# Mutations in a minibinder against a recombinase

Target (recombinase): MDNMSIYNALRTPPKEALTPITEGRMKGKSDISPMWRIKALTERFGPCGIGWKYEMTRQWLETGAEGSIKAFCNILLYVKYEDKWSEAIPGTGGSSFVAKERNGLYTSDECYKMALTDAISVACKALGMAGDVYWQNDPTKYIERPQSEPDKPGPICNRCGKRLQPVRGRDGRTRTPEQTADYSRKTYGHVLCMNCQKQERENDGAAGYRGGER

Starting minibinder: MSKNYRKAEKRAEKLKKKKDKYISEEDADEIYKEMVELANEPGPSQEKREFMQEFFRELVEIIEEYKKGNKKDAFEKLLRLIERVLEYFRR

Backbone model:
């Protein structure tokens, strides 16, 4: 029996099970269809109740800051393989019930359903379910990554995208990239390298003037 | 009756006795926690979960109303809401 056979069968969702996340903090990552997860379990192990099952062991609420409340769910997942049930595979899921939004507190009618869906997804990860997607979506969740170019100066020009370099001024002093960025923010409203600062001045025609200050 | 039910009972009695109708932010936080612990007691059913979801929706609205300055009306609504929860769990 190959120890990877279940993992490899479950690790790669088809394209139609993925929905790109187009807004917010997770932009550029993929959401995985809950129905695909159920289909994948059913294809591999058989129907729910016959080839796989779960037991909900706890549901509860926890308070947080500013009147927030989250709902949580614990499950035990079991899969049948070679006519024997596995040991329990635990999953814990959570979802917002009461959250602070820009316009005040928001309540969710789906909080327990979402918490259960989340708990099942967590348990399924232990089988390798959608592993390829999770590695892409959150590669830094468990590991703090160092910068790939450790000695590079920090700020980047907002216009051309190049990293700011030390600049030797007319007075013979060398300005650090940070000093250039601070000046640029103060003068032009965003970080510009010296070349792009020159272009901004020439396009504006009025060095140092700021119209509309009222 | 459970320990958490007794806490909610004591909370309602304290609120009935308050003549100034004032609830500090600390008191509001304690009420939130007390009601969450009551909702978390063992033996949940779908009916209990749905009741407690509606309760927390109303509680959130009342607490926000209190913070916006409608303190006397919100105080009375809060007391009535807690009494409704006690009636639900008594049966």
């Amino acid at each position: 029996m190959d120890n990877m056979s279940i993992y490899n069968a479950l690790r790669t969702p088809p394209k139609e099970a993925l929905t790109p996340i187009t807004e917010g903090r997770m932009k550029g990552k993929s959401d995985i269809s809950p129905m695909w997860r159920i289909k994948a379990l059913t294809e591999r192990f058989g129907p729910c109740g016959i080839g796989w099952k779960y037991e909900m062991t706890r549901q509860w609420l926890e308070t947080g800051a500013e009147g927030s409340i989250k709902a949580f769910c614990n499950i035990l997942l079991y899969v049948k393989y070679e006519d024997k049930w596995s040991e329990a595979i635990p999953g814990t899921g959570g979802s917002s019930f009461v959250a602070k939004e820009r316009n005040g507190l928001y309540t969710s009618d789906e909080c327990y359903k979402m918490a259960l869906t989340d708990a099942i997804s967590v348990a399924c990860k232990a089988l390798g379910m959608a592993g390829d997607v999770y590695w892409q979506n959150d590669p830094t969740k468990y590991i703090e990554r160092p910068q790939s170019e450790p000695d590079k100066p920090g700020p980047i020009c907002n216009r051309c995208g190049k990293r700011l370099q030390p600049v030797r001024g007319r007075d013979g002093r060398t300005r650090t990239p940070e000093q250039t960025a601070d000046y640029s923010r103060k003068t032009y409203g965003h970080v510009l390298c010296m070349n792009c600062q020159k272009q901004e001045r020439e396009n504006d025609g009025a060095a140092g003037y700021r119209g509309g200050e009222r | 009756m459970s320990k958490n039910y007794r806490k909610a009972e004591k909370r309602a009695e304290k609120l009935k006795k308050k003549k100034d109708k004032y609830i500090s932010e600390e008191d509001a936080d304690e009420i939130y926690k007390e009601m969450v612990e009551l909702a978390n007691e063992p033996g949940p059913s779908q009916e209990k979960r749905e009741f407690m979801q509606e309760f927390f929706r109303e509680l959130v609205e009342i607490i926000e109303e209190y913070k916006k300055g409608n303190k006397k009306d919100a105080f009375e609504k809060l007391l009535r809401l807690i009494e409704r929860v006690l009636e639900y769990f008594r049966r």

All structures and binding effects described here were predicted by computation, not measured.

Step 1. The Lys68Arg variant showed essentially unchanged predicted binding. Neither side chain made steady contact with the target from this position in the binder's helix 3, and both are positively charged. The starting design remained the incumbent.

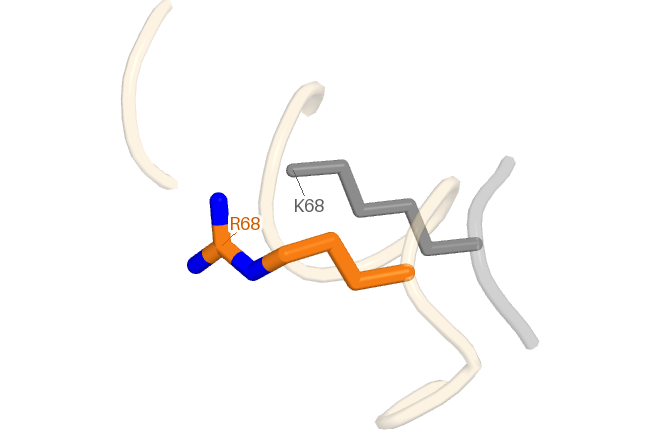
Lys68Arg, with the old side chain gray and the new one orange; target residues, blue in these close-ups, are too distant to appear here. Throughout, dashed lines are the polar contacts of just the one model drawn; a bond that most other predictions lack is treated as absent in the text.

Step 2. For binding to the target, Phe56Glu was predicted to be highly detrimental. In helix 3, Phe56 had rested against the target's Leu61, Ile69 and Phe97, whereas the variant could not be placed on the target with confidence. A charged carboxylate was probably a poor substitute for an aromatic ring on this hydrophobic patch.

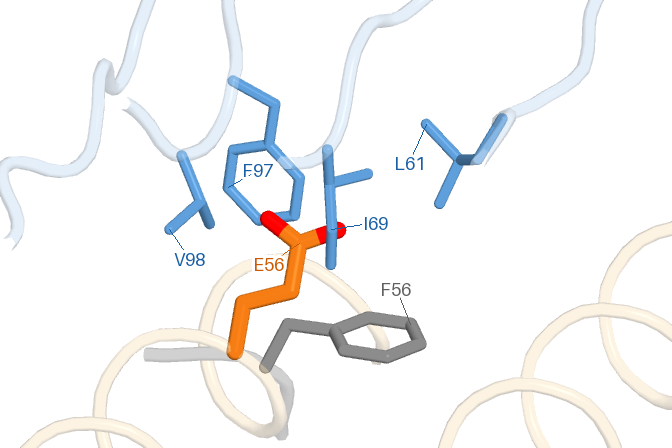
Phe56Glu laid onto the earlier design's pose, with target Leu61, Ile69, Phe97 and Val98.

Step 3. Phe56Gln greatly weakened predicted binding and also left the pose uncertain. Glutamine is polar but uncharged, so charge alone was unlikely to explain the previous result. The shared problem appeared to be loss of the broad, nonpolar ring. Phe56 stayed.

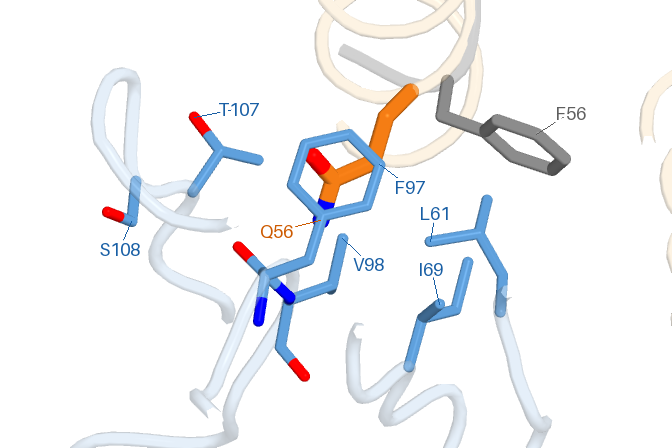
Phe56Gln laid onto the earlier design's pose, with target residues including Leu61, Ile69 and Phe97.

Step 4. The bottom line on Ala39Leu/Arg49Asn was poorer predicted binding. Ala39, in helix 2, had only grazed the target's Leu61, while Arg49, in helix 3, had hydrogen-bonded to target Gln59 and lain against it and Tyr112. No reliable pose emerged. Leucine may have crowded the interface, or asparagine may have been too short to replace arginine. Neither was kept.

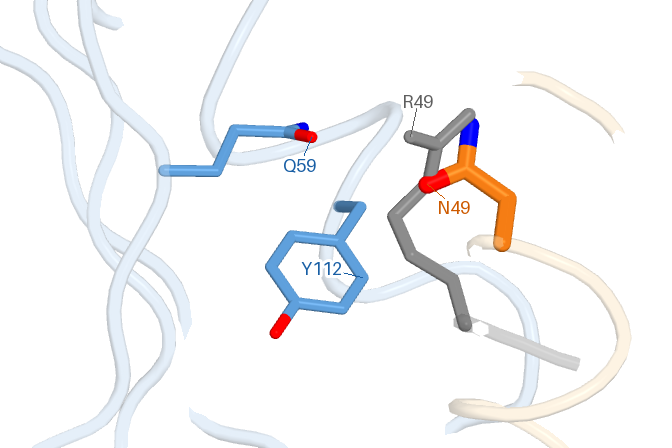
Arg49Asn, with target Gln59 and Tyr112.

Step 5. Under the Tyr32Met variant, interaction with the target was predicted to be strongly favoured. Tyr32, in helix 2, had touched the target's Gly67 and Ile69, and methionine kept only Ile69. Elsewhere, binder Val36 gained contact with target Ile69 and binder Glu64 with target Gly104, while binder Gln53 lost a hydrogen bond to the backbone of target Asp109. The slimmer, more flexible side chain may have let the helices settle more snugly. This variant became the incumbent.

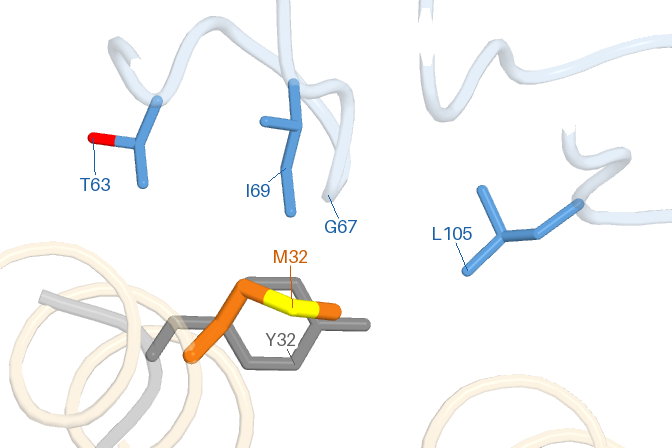
Tyr32Met, with target Thr63, Gly67, Ile69 and Leu105.

Step 6. The predicted outcome for Arg49Met/Phe75His, compared with the incumbent, was a loss. Met49 still lay against the target's Gln59 and Tyr112 but could not make arginine's hydrogen bond to Gln59. Binder Gln53 lost contact with target Tyr112, and binder Arg57 lost its salt bridge to target Asp109. Position 75, in helix 4, had no steady target contact, though histidine there might have disturbed the binder's own packing. The two effects could not be separated, and both mutations were dropped.

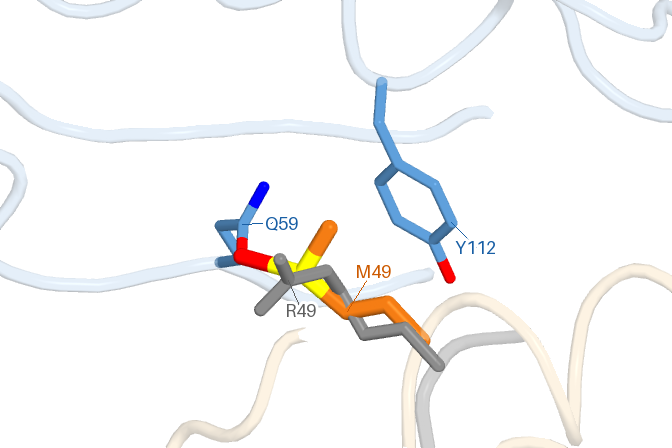
Arg49Met, with target Gln59 and Tyr112.

Step 7. The Glu64Asn variant showed better predicted binding and became the incumbent. At this helix 3 position, both residues touched the target's Gly104 and hydrogen-bonded to the backbone of its Leu105. What changed was that binder Ile63 now also met that leucine. A shorter, neutral amide may have kept the hydrogen bond while allowing a closer approach.

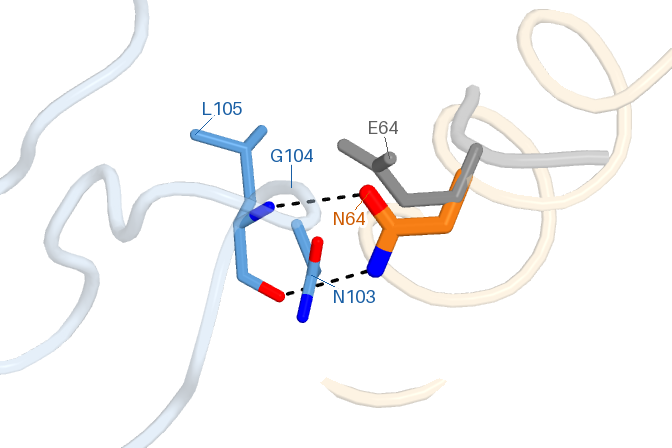
Glu64Asn, with target Asn103, Gly104 and Leu105.

Step 8. For binding to the target, Glu30Met/Pro44Met was predicted to be beneficial, and both mutations were carried forward. Neither position 30, in helix 2, nor position 44, in a loop, made steady contact with the target before or after. The contacts did not explain the gain, and neither methionine could be credited alone.

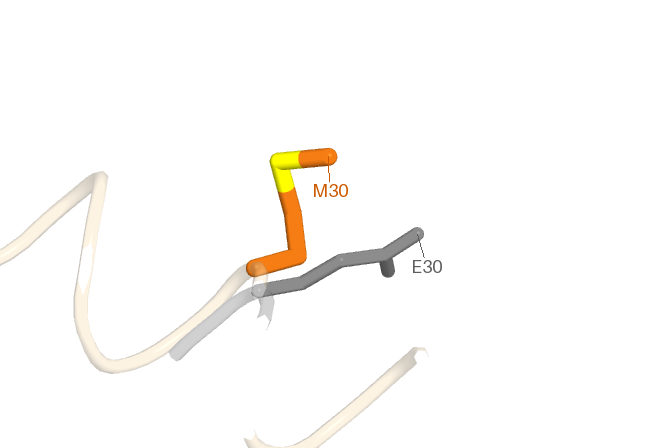
Glu30Met, with no target residue near enough to draw.

Step 9. Ser24Thr had no appreciable effect on predicted binding. This loop position held no lasting contact with the target as either small hydroxyl-bearing residue. Binder Asn40 picked up contact with target Leu61, but the incumbent stood.

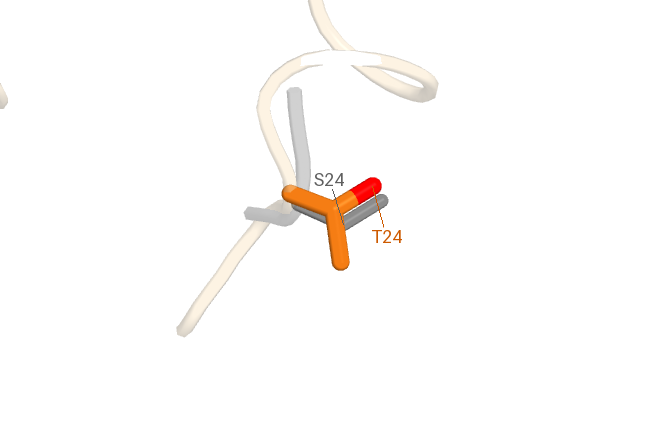
Ser24Thr, with no target residue near enough to draw.

Step 10. The bottom line on Asp29Leu/Glu50Gln was that predicted binding was unaffected. Leu29, in helix 2, brushed the target's Glu66 and Gly67, where aspartate had made no steady contact, and binder Met32 also reached Gly67. Position 50, in helix 3, stayed out of the interface. Removing these negative charges brought no evident benefit, and neither mutation was kept.

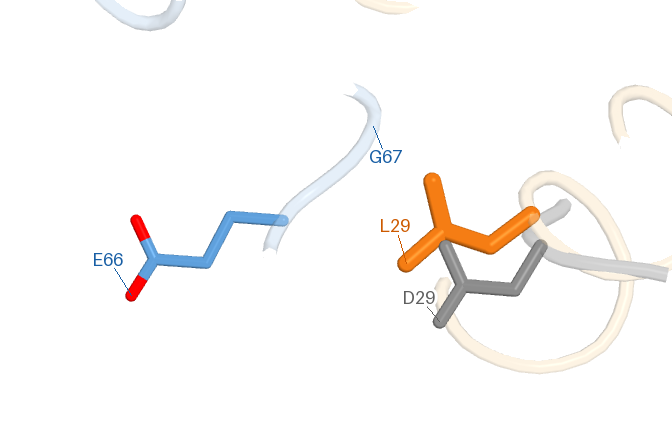
Asp29Leu, with target Glu66 and Gly67.

Step 11. Under the Phe56Thr/Ile63Glu variant, interaction with the target was predicted to be strongly disfavoured. Thr56 touched the target's Phe97 and Val98 but gave up Leu61 and Ile69, while Glu63 put a charge against target Leu105, where isoleucine had been. Binder Val60 lost target Val98 and Thr107, and binder Gln53 lost target Tyr112. New hydrogen bonds from Gln53 to target Ser108 and Asp109, and a contact between binder Met52 and target Phe97, did not compensate. Losing the ring was a plausible cause given steps 2 and 3, although Glu63 may have contributed. The pair was discarded.

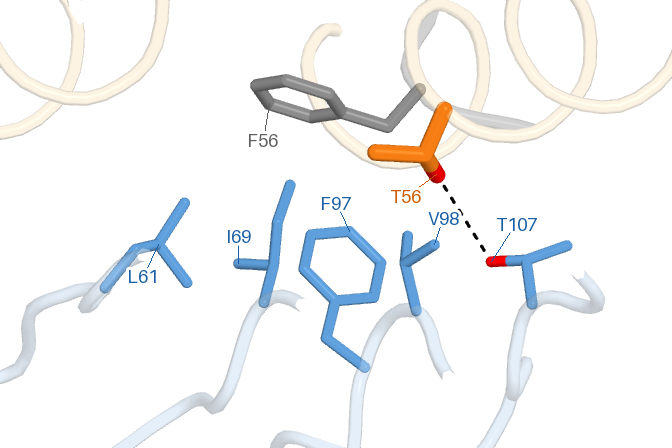
Phe56Thr, with target Leu61, Ile69, Phe97, Val98 and Thr107.

Step 12. The predicted outcome for Asp29Leu alone, set against the incumbent, was a wash. Leucine rested on the target's Glu66, and binder Met32 again reached target Gly67. These added contacts at the rim of the site seemed to matter little, and Asp29 stayed.

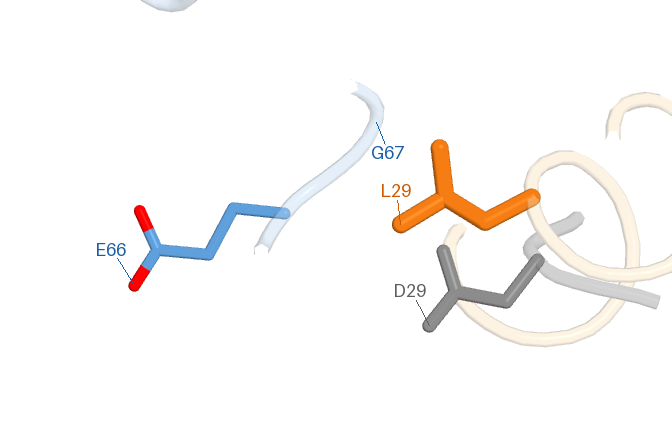
Asp29Leu, with target Glu66 and Gly67.

Step 13. The Gln53Pro variant showed about the same predicted binding. Proline kept glutamine's contacts with the target's Phe97 and Tyr112 and added Cys111. Binder Arg57 traded its salt bridge with target Asp109 for hydrogen bonds to the backbone of Ser108 and Asp109. Proline often strains a helix, but any such cost in helix 3 may have been offset by the new contacts. The incumbent was retained.

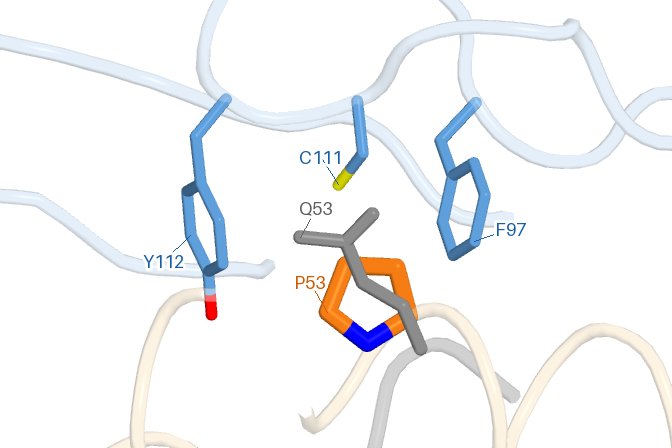
Gln53Pro, with target Phe97, Cys111 and Tyr112.

Step 14. For binding to the target, Asn40His was predicted to be highly detrimental. Like asparagine, histidine at this helix 2 position touched the target's Trp60 and hydrogen-bonded to the backbone of Leu61, and it also packed against that leucine. Binder Gln53 exchanged its contact with target Tyr112 for a hydrogen bond to the Asp109 backbone. These modest shifts did not account for so large a loss, though the bulkier ring may have fitted the target's strand poorly. Asn40 stayed.

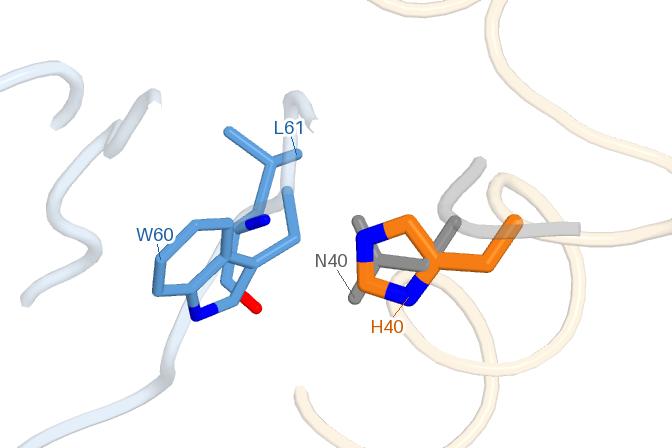
Asn40His, with target Trp60 and Leu61.

Step 15. Asp29Gln had no appreciable effect on predicted binding and was not adopted. Neither residue engaged the target steadily. Together with the leucine results, this suggested that position 29 tolerated charged, polar and nonpolar side chains alike.

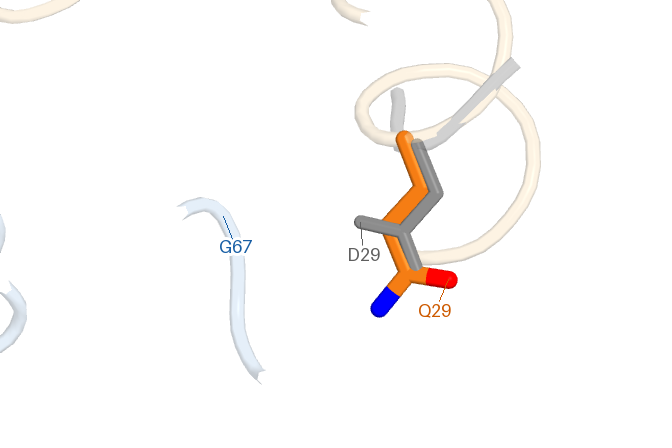
Asp29Gln, with target Gly67.

Step 16. The bottom line on Ala39Pro was much poorer predicted binding. Proline grazed the target's Leu61 as alanine had, while binder Asn64 lost contact with target Gly104. Lacking a backbone NH, proline may have distorted helix 2 right beside Asn40. Ala39 was retained.

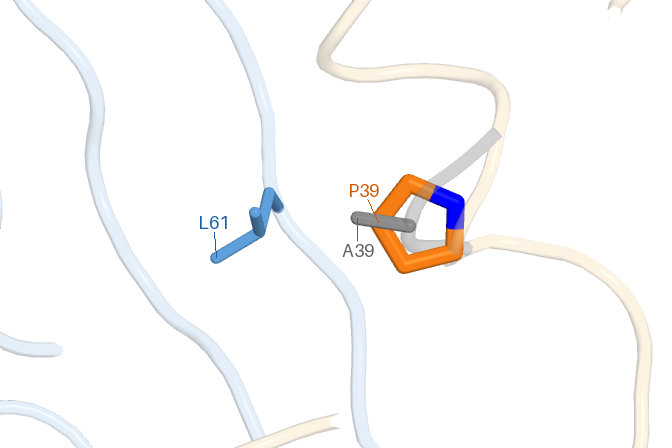
Ala39Pro, with target Leu61.

Step 17. Under the Gln53Phe/Phe56Tyr variant, interaction with the target was predicted to be strongly disfavoured. Phe53 still met the target's Phe97 and Tyr112, and Tyr56 still met its Leu61, Ile69 and Phe97, so the contacts offered no explanation. A hydroxyl on the hydrophobic patch or extra bulk at position 53 could have been responsible. Neither mutation was kept.

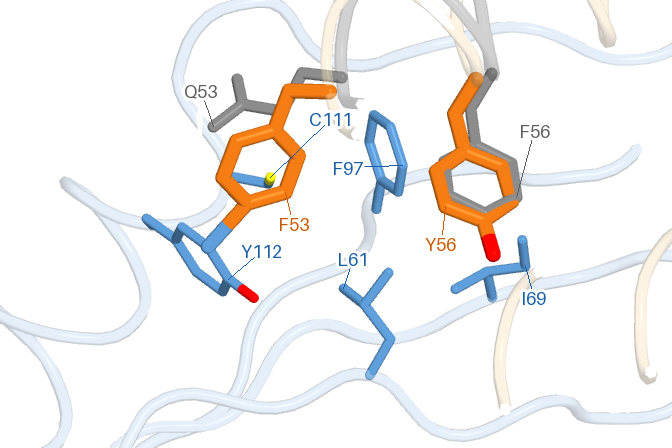
Gln53Phe/Phe56Tyr, with target Leu61, Ile69, Phe97, Cys111 and Tyr112.

The best design was the incumbent from step 8, carrying Glu30Met/Tyr32Met/Pro44Met/Glu64Asn. Its predicted binding was far better than that of the starting design, and its interface was modelled with confidence.

Final minibinder: MSKNYRKAEKRAEKLKKKKDKYISEEDADMIMKEMVELANEPGMSQEKREFMQEFFRELVEIINEYKKGNKKDAFEKLLRLIERVLEYFRR

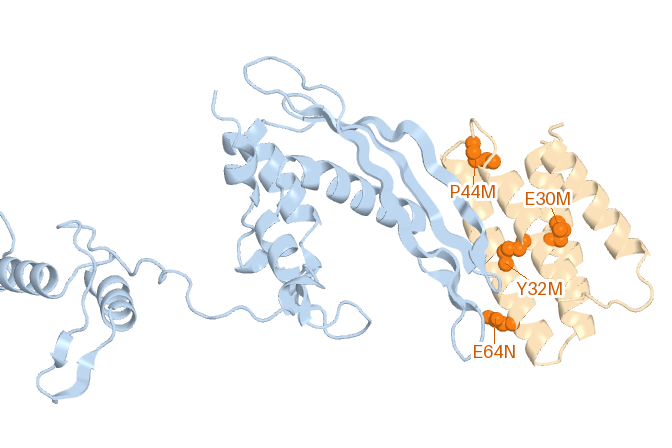
The final complex, with the target pale blue, the binder pale orange and the side chains that differ from the start as orange spheres.

For this target, the predictions favoured a hydrophobic centre presented by binder helices 2 and 3. Phe56 covered the target's Leu61, Ile69 and Phe97. Around it, binder Val36 met Leu61, Thr63 and Ile69, Val60 met Val98, Leu105 and Thr107, and Ile63 met Leu105. At binder position 32, flexible methionine against target Ile69 was much preferred to tyrosine.

Beside this centre, the predictions favoured small amides able to bond to the target's backbone: binder Asn40 to Leu61 and Asn64 to Leu105. Binder Arg49 lay along target Gln59 and Tyr112, and Arg57 paired with target Asp109, although that salt bridge could be traded for backbone hydrogen bonds. Binder position 53 accepted glutamine or proline against target Phe97 and Tyr112, while the mutations tried at 24, 29 and 68 made little difference. Met30 and Met44 helped as a pair, for reasons the interface did not reveal.

The predictions argued against polar or charged replacements for Phe56, histidine at 40 and proline at 39. Replacing Arg49, or introducing Leu39, Phe53, Tyr56, Glu63 or His75, also accompanied predicted losses, but these were tried only in pairs and their individual effects remained uncertain.